The target was venom allergen-1 from Schizophora, with this sequence: MKSTTSILLLACLIGFAVAEDYCNKDLCWYGTHVACGHNGQFARTCPKDAALVKIDQTLKDRIVADFNKKRNFIAGGGDSNHSPACRMATMEWDDELAKLAELNVKQCEMEHDDCHNTQSFPVSGQNLAWMTYFGTPHIPSLIDGSIQMWYDELKDSSMKYIRSYHQHEENAVIGHFTVNVADRNYRLGCAASTYTETGKDYSSFLFACNFAFTNVLDQPIYTDCARPAKDCATGVNPKYPNLCSTSEKYKVTFF

The starting design was a 65-residue minibinder: GKYIVEVVSFRKIGPRRYRVTADVFEQDDEGRMTKLVARLRLKLNVPSIREILPAVVPYYMKLKS

The predicted pose of the binder on its target:
């Protein structure tokens, strides 16, 4: 339950992080928050070898760069079916979102939890990926493949869905892509687990990313403009010039 | 390791019935996900979501035989 608390021994510098009360029912539209009552353990139904993938700073940077590259391409009008974006956020890593994604992948199930919202992100989105592999996996490659699969849904998306999100009429899946390119998604955090089902000669990889915001029915995914980044009040990100600078502020506490 | 099966999408279409799209990739000697070699569109009769990939893997193995 409790994260490790570091206590500074200087008399006037004892600071305590205030823990989120994830059992606060105001966080969730329905169901039970994934962290409420969670002891940090893998579910008892998980295989005995279930383990978290270590996501170090190199992997965090790889994930963030991949999302921002793809967001920058869409925001710049690089895909003929998607207009440029007025104020597409630069994504940055968030440790709280990542810790909640860990709890999802500790269930050894390809299934969204009921609720992973936080006080900062009361409308938090989630994308999941699930695959098998043989022997020792190359983790960065599997992460890249997960994000690419979500992004590849762009082929079934268009500005019709971007300007007002709704179910695809032919039931094509576009929900991962529309979360990936939601303009207010300025934060994300991800986690992964591996496990081997009893008697199988292959292993499983689960990957979850939690986001600051989500795709909301009947709302825009991003506001489109003829010129990318037109509405960035704080300028652009020089590395990703179709994205707003990391100083840009986004309201994600309401639709 | 020879291949990676990734669930692209699934939908429950009845009791114990799922429509599943899965991609199959080569896995190289360093464990990397490389070339896409198949896309499978299946209707599976399995007791739960957790059983989806265990059902897809042997289907692909039979196609290669």
């Amino acid at each position: 339950m409790k994260s490790t608390t570091s206590i500074l021994l200087l008399a006037c510098l004892i600071g305590f992080a205030v823990a989120e009360d994830y059992c606060n029912k105001d966080l969730c539209w329905y169901g039970t928050h994934v962290a409420c009552g969670h002891n940090g353990q893998f579910a008892r139904t998980c295989p005995k070898d279930a383990a978290l993938v270590k996501i170090d700073q190199t992997l965090k940077d790889r994930i963030v760069a991949d999302f921002n590259k793809k967001r920058n391409f869409i925001a710049g009008g690089g895909d003929s079916n998607h207009s440029p974006a007025c104020r597409m956020a630069t994504m940055e890593w968030d440790d709280e979102l990542a810790k909640l994604a860990e709890l999802n992948v500790k269930q050894c199930e390809m299934e969204h939890d009921d609720c992973h919202n936080t006080q900062s992100f009361p409308v938090s989105g989630q994308n999941l990926a699930w695959m098998t592999y043989f022997g020792t996996p190359h983790i960065p490659s599997l992460i890249d493949g997960s994000i690419q699969m979500w992004y590849d849904e762009l082929k079934d998306s268009s500005m019709k869905y971007i300007r007002s999100y709704h179910q695809h009429e032919e039931n094509a899946v576009i929900g991962h892509f529309t979360v990936n390119v939601a303009d207010r998604n300025y934060r994300l955090g991800c986690a992964a687990s591996t496990y081997t089902e009893t008697g199988k000669d292959y292993s499983s990889f689960l990957f979850a990313c939690n986001f600051a915001f989500t795709n909301v029915l009947d709302q825009p995914i991003y506001t489109d403009c003829a010129r990318p980044a037109k509405d960035c009040a704080t300028g652009v990100n020089p590395k990703y010039p179709n994205l707003c600078s990391t100083s840009e502020k986004y309201k994600v506490t309401f639709f | 390791g020879k291949y990676i099966v990734e669930v692209v999408s699934f939908r429950k279409i009845g009791p114990r019935r799922y429509r599943v799209t899965a991609d199959v990739f080569e896995q190289d000697d360093e464990g990397r996900m490389t070339k896409l070699v198949a896309r499978l569109r299946l209707k599976l009769n399995v007791p739960s979501i957790r059983e989806i990939l265990p059902a897809v893997v042997p289907y692909y193995m039979k196609l290669k035989s």

The site centred on the target strand from W130 to Y133, which paired with the binder's first strand through backbone hydrogen bonds. A binder loop lay against target F134, H138 and S141, while the binder's first helix reached target W130, E109, E197 and Y202. Below, residues numbered above 65 always belong to the target, and lower numbers belong to the binder unless marked otherwise. All structures and effects on binding were computed, not measured, and may be mistaken.

## Step 1: E6L and I52N

In the binder's first strand, E6 rested against target M131 and M149, and in its helix, I52 lay on target W130. Replacing them with leucine and asparagine was predicted to destabilize the complex severely, and the starting design was kept. The variant had no reliable placement on the target, so its contacts could not show which substitution was responsible.

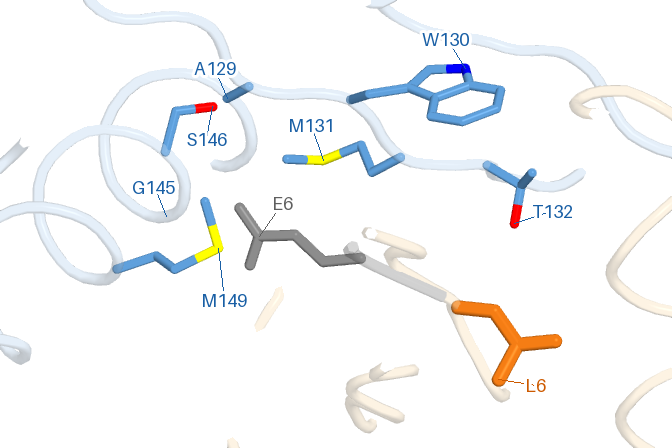
E6L laid onto the earlier design's pose, with the old side chain gray, the new one orange, and target residues including M131 and M149 blue. In every panel, a dashed line is a polar contact in that particular model; the discussion ignores those that don't recur across predictions.

## Step 2: E6Q

The same glutamate, against target M131 and M149, became glutamine. This was predicted to boost binding, and the variant became the best design so far. Q6 kept both methionine contacts. Elsewhere, I4 gained packing on target T132 and M33 on S141 and G145, while Y3 eased off F134. A neutral amide probably cost less to shield from water than a carboxylate of similar shape.

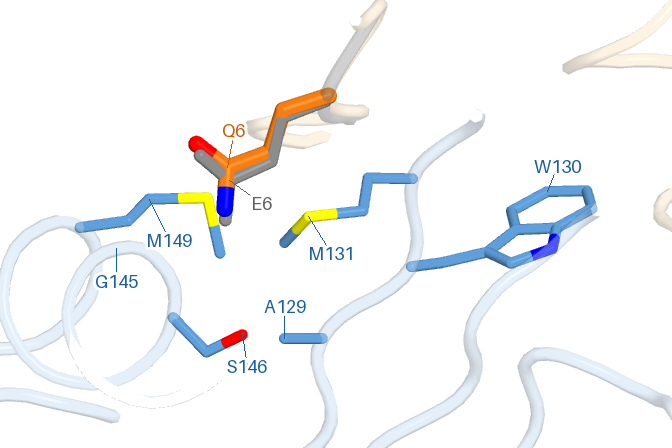
E6Q beside target M131, G145, S146 and M149.

## Step 3: V56A

V56, a helix residue with no lasting target contact, was trimmed to alanine. Predicted binding was essentially unchanged, and the substitution was not kept. Alanine made no lasting contact either, consistent with a position outside the interface.

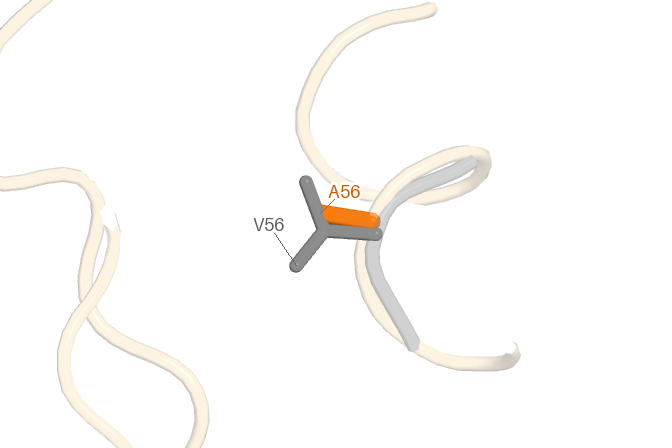
V56A, with no target residue near enough to draw.

## Step 4: I49V

Valine replaced helix residue I49, which only grazed target M110, E111 and W130. The complex was predicted to be about as stable as before, so isoleucine stayed. V49 still brushed M110 and W130, suggesting that the missing methyl group had contributed little.

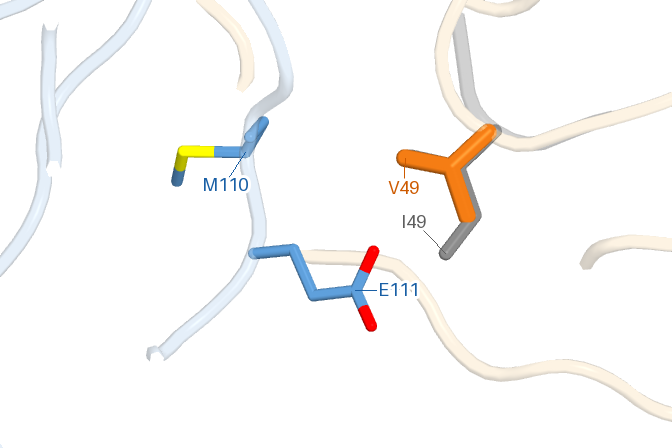
I49V near target M110 and E111.

## Step 5: V7L and T34G

Strand residue V7, which packed against target W130 and hydrogen-bonded to it backbone to backbone, became leucine. Loop residue T34, without a steady partner, became glycine. Together they were predicted to stabilize the complex, and both were carried forward.

L7 preserved both interactions with W130. Q6 gained a hydrogen bond to the backbone of target G145, R11 met N171, and P54 met W130. Packing was lost between I4 and T132, F10 and M110, and M33 and S141. Leucine may have fitted the tryptophan better, or glycine may have relaxed the loop, but neither was tested alone.

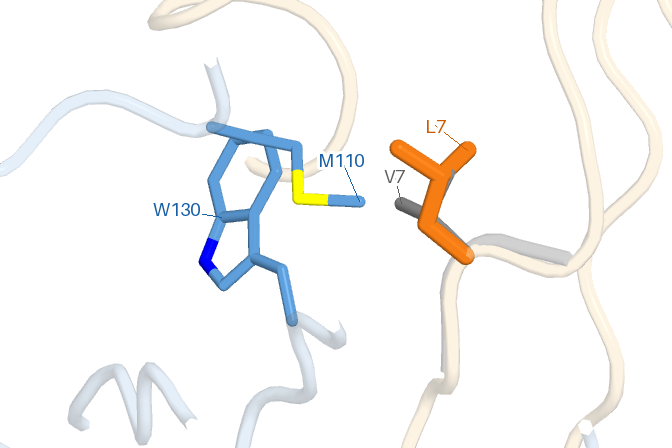
V7L beside target M110 and W130.

## Step 6: K2L and V5T

K2, lying against target F134, became leucine, and V5, whose backbone hydrogen-bonded to target T132, became threonine. The pair made little difference to predicted binding and was set aside. L2 still touched F134, and T5 kept the backbone pairing, though it lost a second hydrogen bond to T132. Pairing through the main chain plausibly depended little on this side chain.

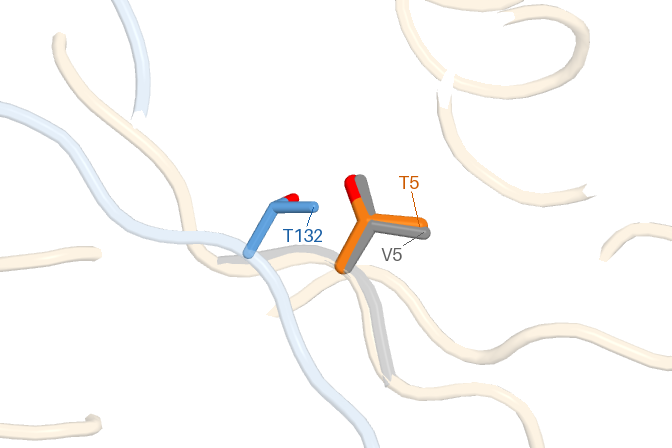
V5T next to target T132.

## Step 7: Y3I and Q27V

Isoleucine replaced Y3, which lay on target F134. Valine replaced loop residue Q27, which packed against Y133 and F134 and hydrogen-bonded to the F134 backbone. Binding was predicted to diminish sharply, and neither was kept.

I3 still reached F134, but V27 had no steady contact. The bond from G31 to H138 and one from V5 to T132 also disappeared, although I4 and M33 gained packing on L142. Valine lacks glutamine's reach and amide, which may have loosened the loop, but Y3I could have contributed too.

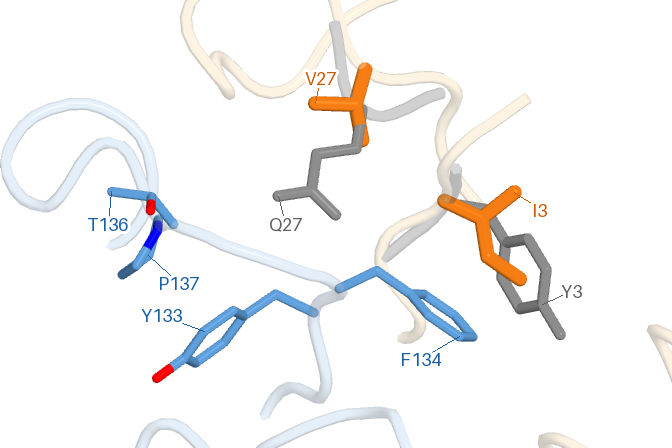
Y3I and Q27V with target Y133, F134, T136 and P137.

## Step 8: K2R and Y3M

K2 and Y3, both against target F134, became arginine and methionine. Predicted stability held level, and the best design so far stood. Both new side chains packed against F134, suggesting that this contact did not require an aromatic partner.

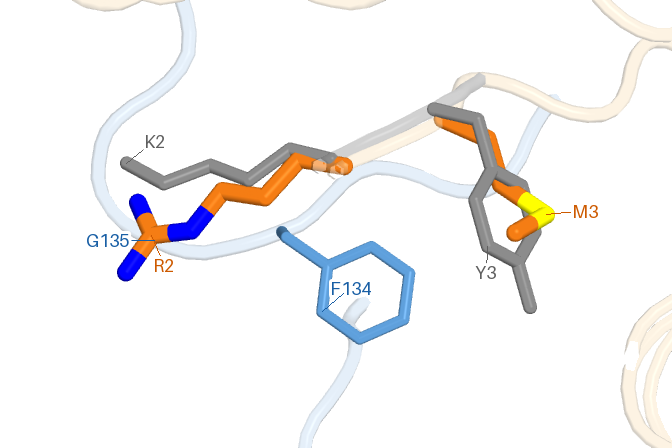
K2R and Y3M near target F134 and G135.

## Step 9: M33Y and I49Y

Tyrosine was placed at two positions. Loop residue M33 had packed against target M131 and G145, with its backbone bonded to S141, and I49 by now rested on target M110 and E111. The pair was predicted to destabilize the complex greatly and was dropped.

Y33 added packing on S141 and L142, and Y49 added hydrogen bonds to E109 and E111. However, R50 lost its bond to target T45 and its salt bridge to E197, and V5 lost a bond to T132. One or both bulky rings may have gained local contacts by displacing the wider interface.

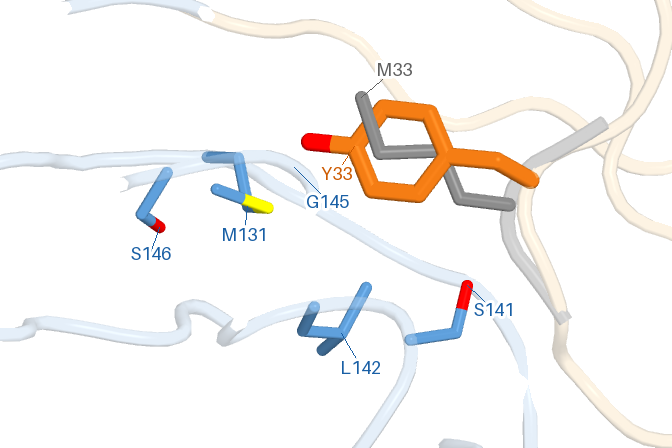
M33Y among target M131, S141, L142 and G145.

## Step 10: G31I

Loop residue G31, whose backbone hydrogen-bonded to that of target H138, became isoleucine. This alone was predicted to diminish binding steeply, so glycine stayed. I31 kept the bond and added packing on T136 and P137, while neighbouring R32 lost contact with S141. Those contacts hardly explained so large an effect. The loop may have needed a backbone shape that is easy for glycine and strained for a β-branched residue.

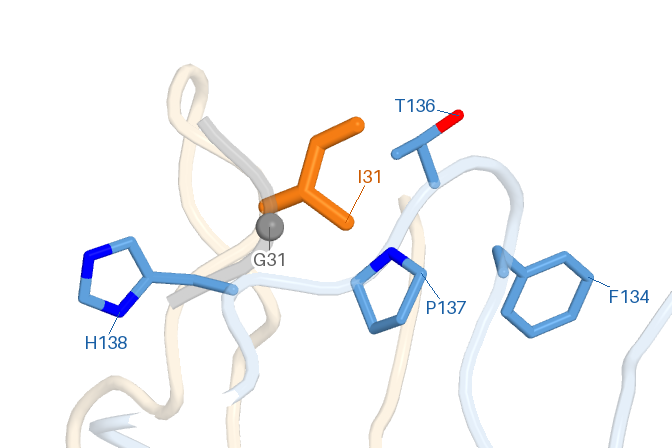
G31I beside target T136, P137 and H138.

## Step 11: E30D

Loop residue E30, which just skimmed target T136 and H138, was shortened to aspartate. No appreciable change in binding was predicted, and glutamate remained. D30 had the same charge and the same marginal contacts, which probably explained the tolerance.

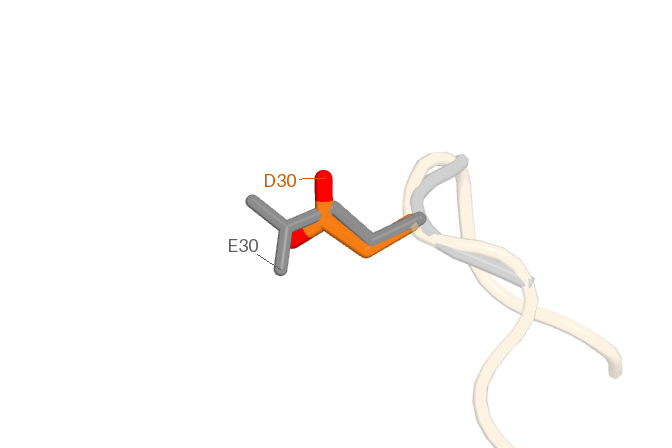
E30D, with no target residue close enough to appear.

## Step 12: V5K and Q6I

Lysine replaced V5, the backbone partner of target T132. Isoleucine replaced Q6, which touched M131 and M149 and bonded to the G145 backbone. These substitutions were predicted to destabilize the complex heavily and were discarded. No dependable bound arrangement emerged. As in step 1, position 6 had become hydrophobic, hinting that it needed a polar tip, but a second substitution clouded both cases.

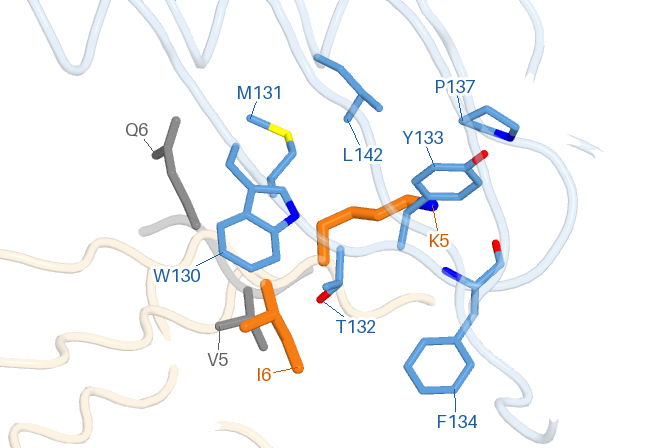
V5K and Q6I laid onto the earlier design's pose, near target W130, M131, T132 and Y133.

## Step 13: Y3R and R50K

Y3, on target F134, became arginine. Helix residue R50, which formed salt bridges with E109 and E197 and bonded to the backbone of target T45, became lysine. The combination was predicted to diminish binding and was not adopted. R3 only grazed T132, Y133 and F134, while K50 kept packing on E109 but none of the polar links. Either loss could have mattered, and this step did not separate them.

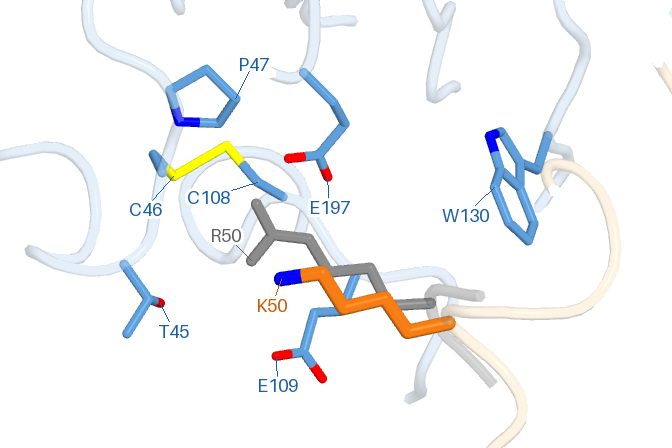
R50K with target T45, E109, W130 and E197.

## Step 14: Y3I and I4H

Y3, against target F134, became isoleucine, and its strand neighbour I4, against M131 and Y133, became histidine. The complex was predicted to be strongly destabilized, and both were rejected.

H4 kept its partners, reached L142 and bonded to the T132 backbone, but I3 made only glancing contacts. L7 and M33 gained some packing, whereas Q27 lost Y133, R32 lost S141, and R50 lost its bridge to E197. Polar histidine may have suited this hydrophobic patch poorly, although Y3I, shared with step 7, was also suspect.

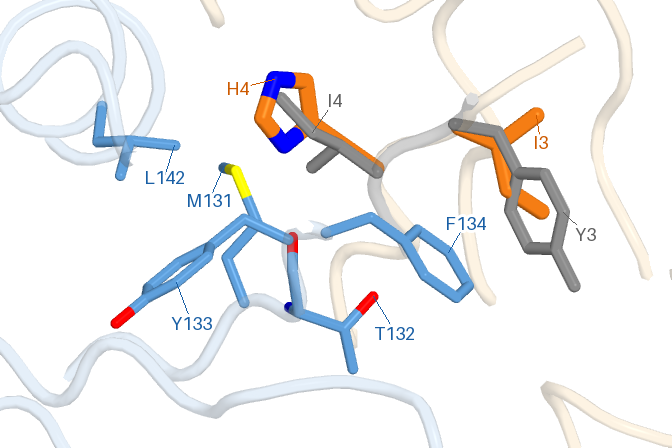
Y3I and I4H beside target M131, T132, Y133, F134 and L142.

## Step 15: V5Y

V5, bonded through its backbone to target T132, was enlarged to tyrosine. Predicted binding stayed about the same, and valine was retained. Y5 made both of the original hydrogen bonds. As with threonine earlier, the main chain appeared to do the work here.

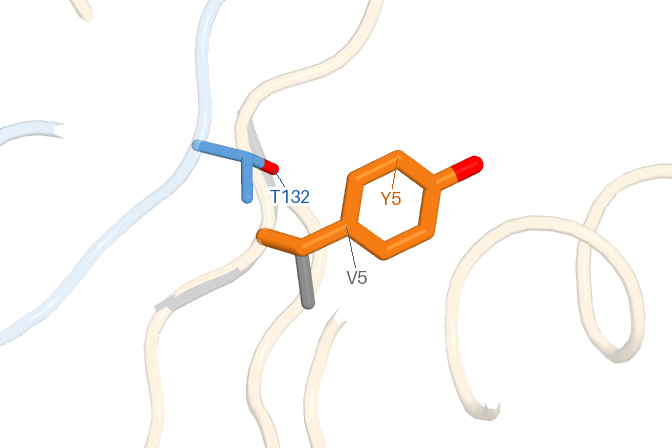
V5Y next to target T132.

## Step 16: K2R

K2, against target F134, was changed to arginine on its own. The substitution was predicted to be neutral and was left out. R2 kept the F134 contact, while R11 lost N171 at no evident cost. Lysine, arginine and leucine probably all offered the ring enough aliphatic surface.

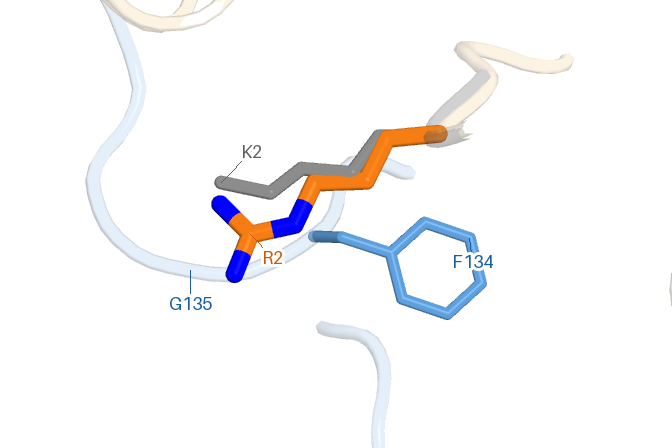
K2R near target F134 and G135.

## Step 17: S9R and R50K

Strand residue S9, scarcely touching target V173, became arginine, and R50, linked to target T45, E109 and E197, again became lysine. The predicted stability of the complex hardly moved, and neither was carried forward.

R9 packed against V173 and F10 regained M110, while K50 again lost the polar links. Either the new packing offset that loss, or those links mattered less than they seemed to and Y3R drove the decline in step 13.

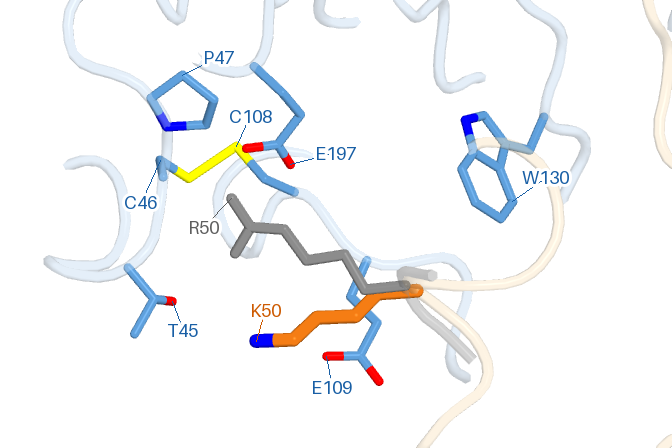
R50K near target T45, P47, E109 and E197.

## Step 18: P54N and P58A

Two helix prolines were replaced: P54, which lay on target W130, by asparagine, and P58, which had no steady contact, by alanine. The pair was predicted to boost binding, and both were kept.

N54 packed against target K200 and hydrogen-bonded to Y202, while A58 still had no steady partner. L7 gained M110, although R11 lost N171 and Q27 lost Y133. The new hydrogen bond may have helped, as may restoring the backbone NH groups that proline denies a helix. Neither substitution could be credited alone.

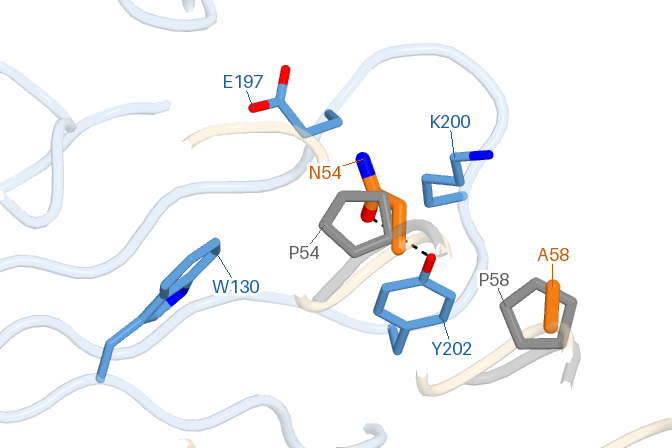
P54N and P58A with target W130, E197, K200 and Y202.

## The final design and what the target favored

The best design overall carried E6Q, V7L, T34G, P54N and P58A, which together were predicted to stabilize the complex greatly relative to the start.

Its sequence was: GKYIVQLVSFRKIGPRRYRVTADVFEQDDEGRMGKLVARLRLKLNVPSIREILNAVVAYYMKLKS

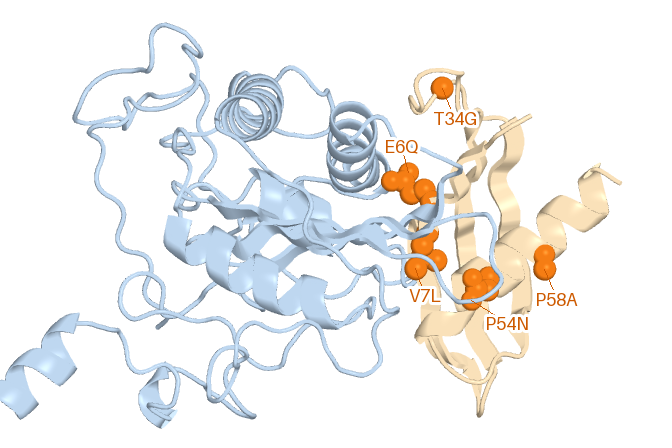
The whole final complex, with the target pale blue, the binder pale orange, and side chains that differ from the start as orange spheres.

The predictions favored a binder strand paired with target W130 and T132 through the backbones of positions 7 and 5. Around that pairing, the best design placed hydrophobic I4, L7 and V8 against the target's methionines and aromatic rings. The clearest preference was for neutral, polar glutamine over glutamate at position 6. Position 5 accepted valine, threonine or tyrosine, position 3 tyrosine or methionine, and position 2 several side chains with aliphatic surface.

In the loop, the favored design kept glycine at 31 beside target H138, glutamine at 27 bonded to F134, and methionine at 33 against M131. Its helix set L53 on the target strand, R50 between E109 and E197, and N54 and V57 against Y202, with no proline at 54 or 58. Whether position 50 needed arginine remained uncertain.

The predictions argued most directly against isoleucine at 31. With less certainty, because each came in a pair, they disfavored leucine or isoleucine at 6, isoleucine or arginine at 3, histidine at 4, lysine at 5, valine at 27, asparagine at 52, and tyrosines at 33 and 49. Larger side chains that added local contacts did not reliably improve predicted binding when existing contacts were lost elsewhere.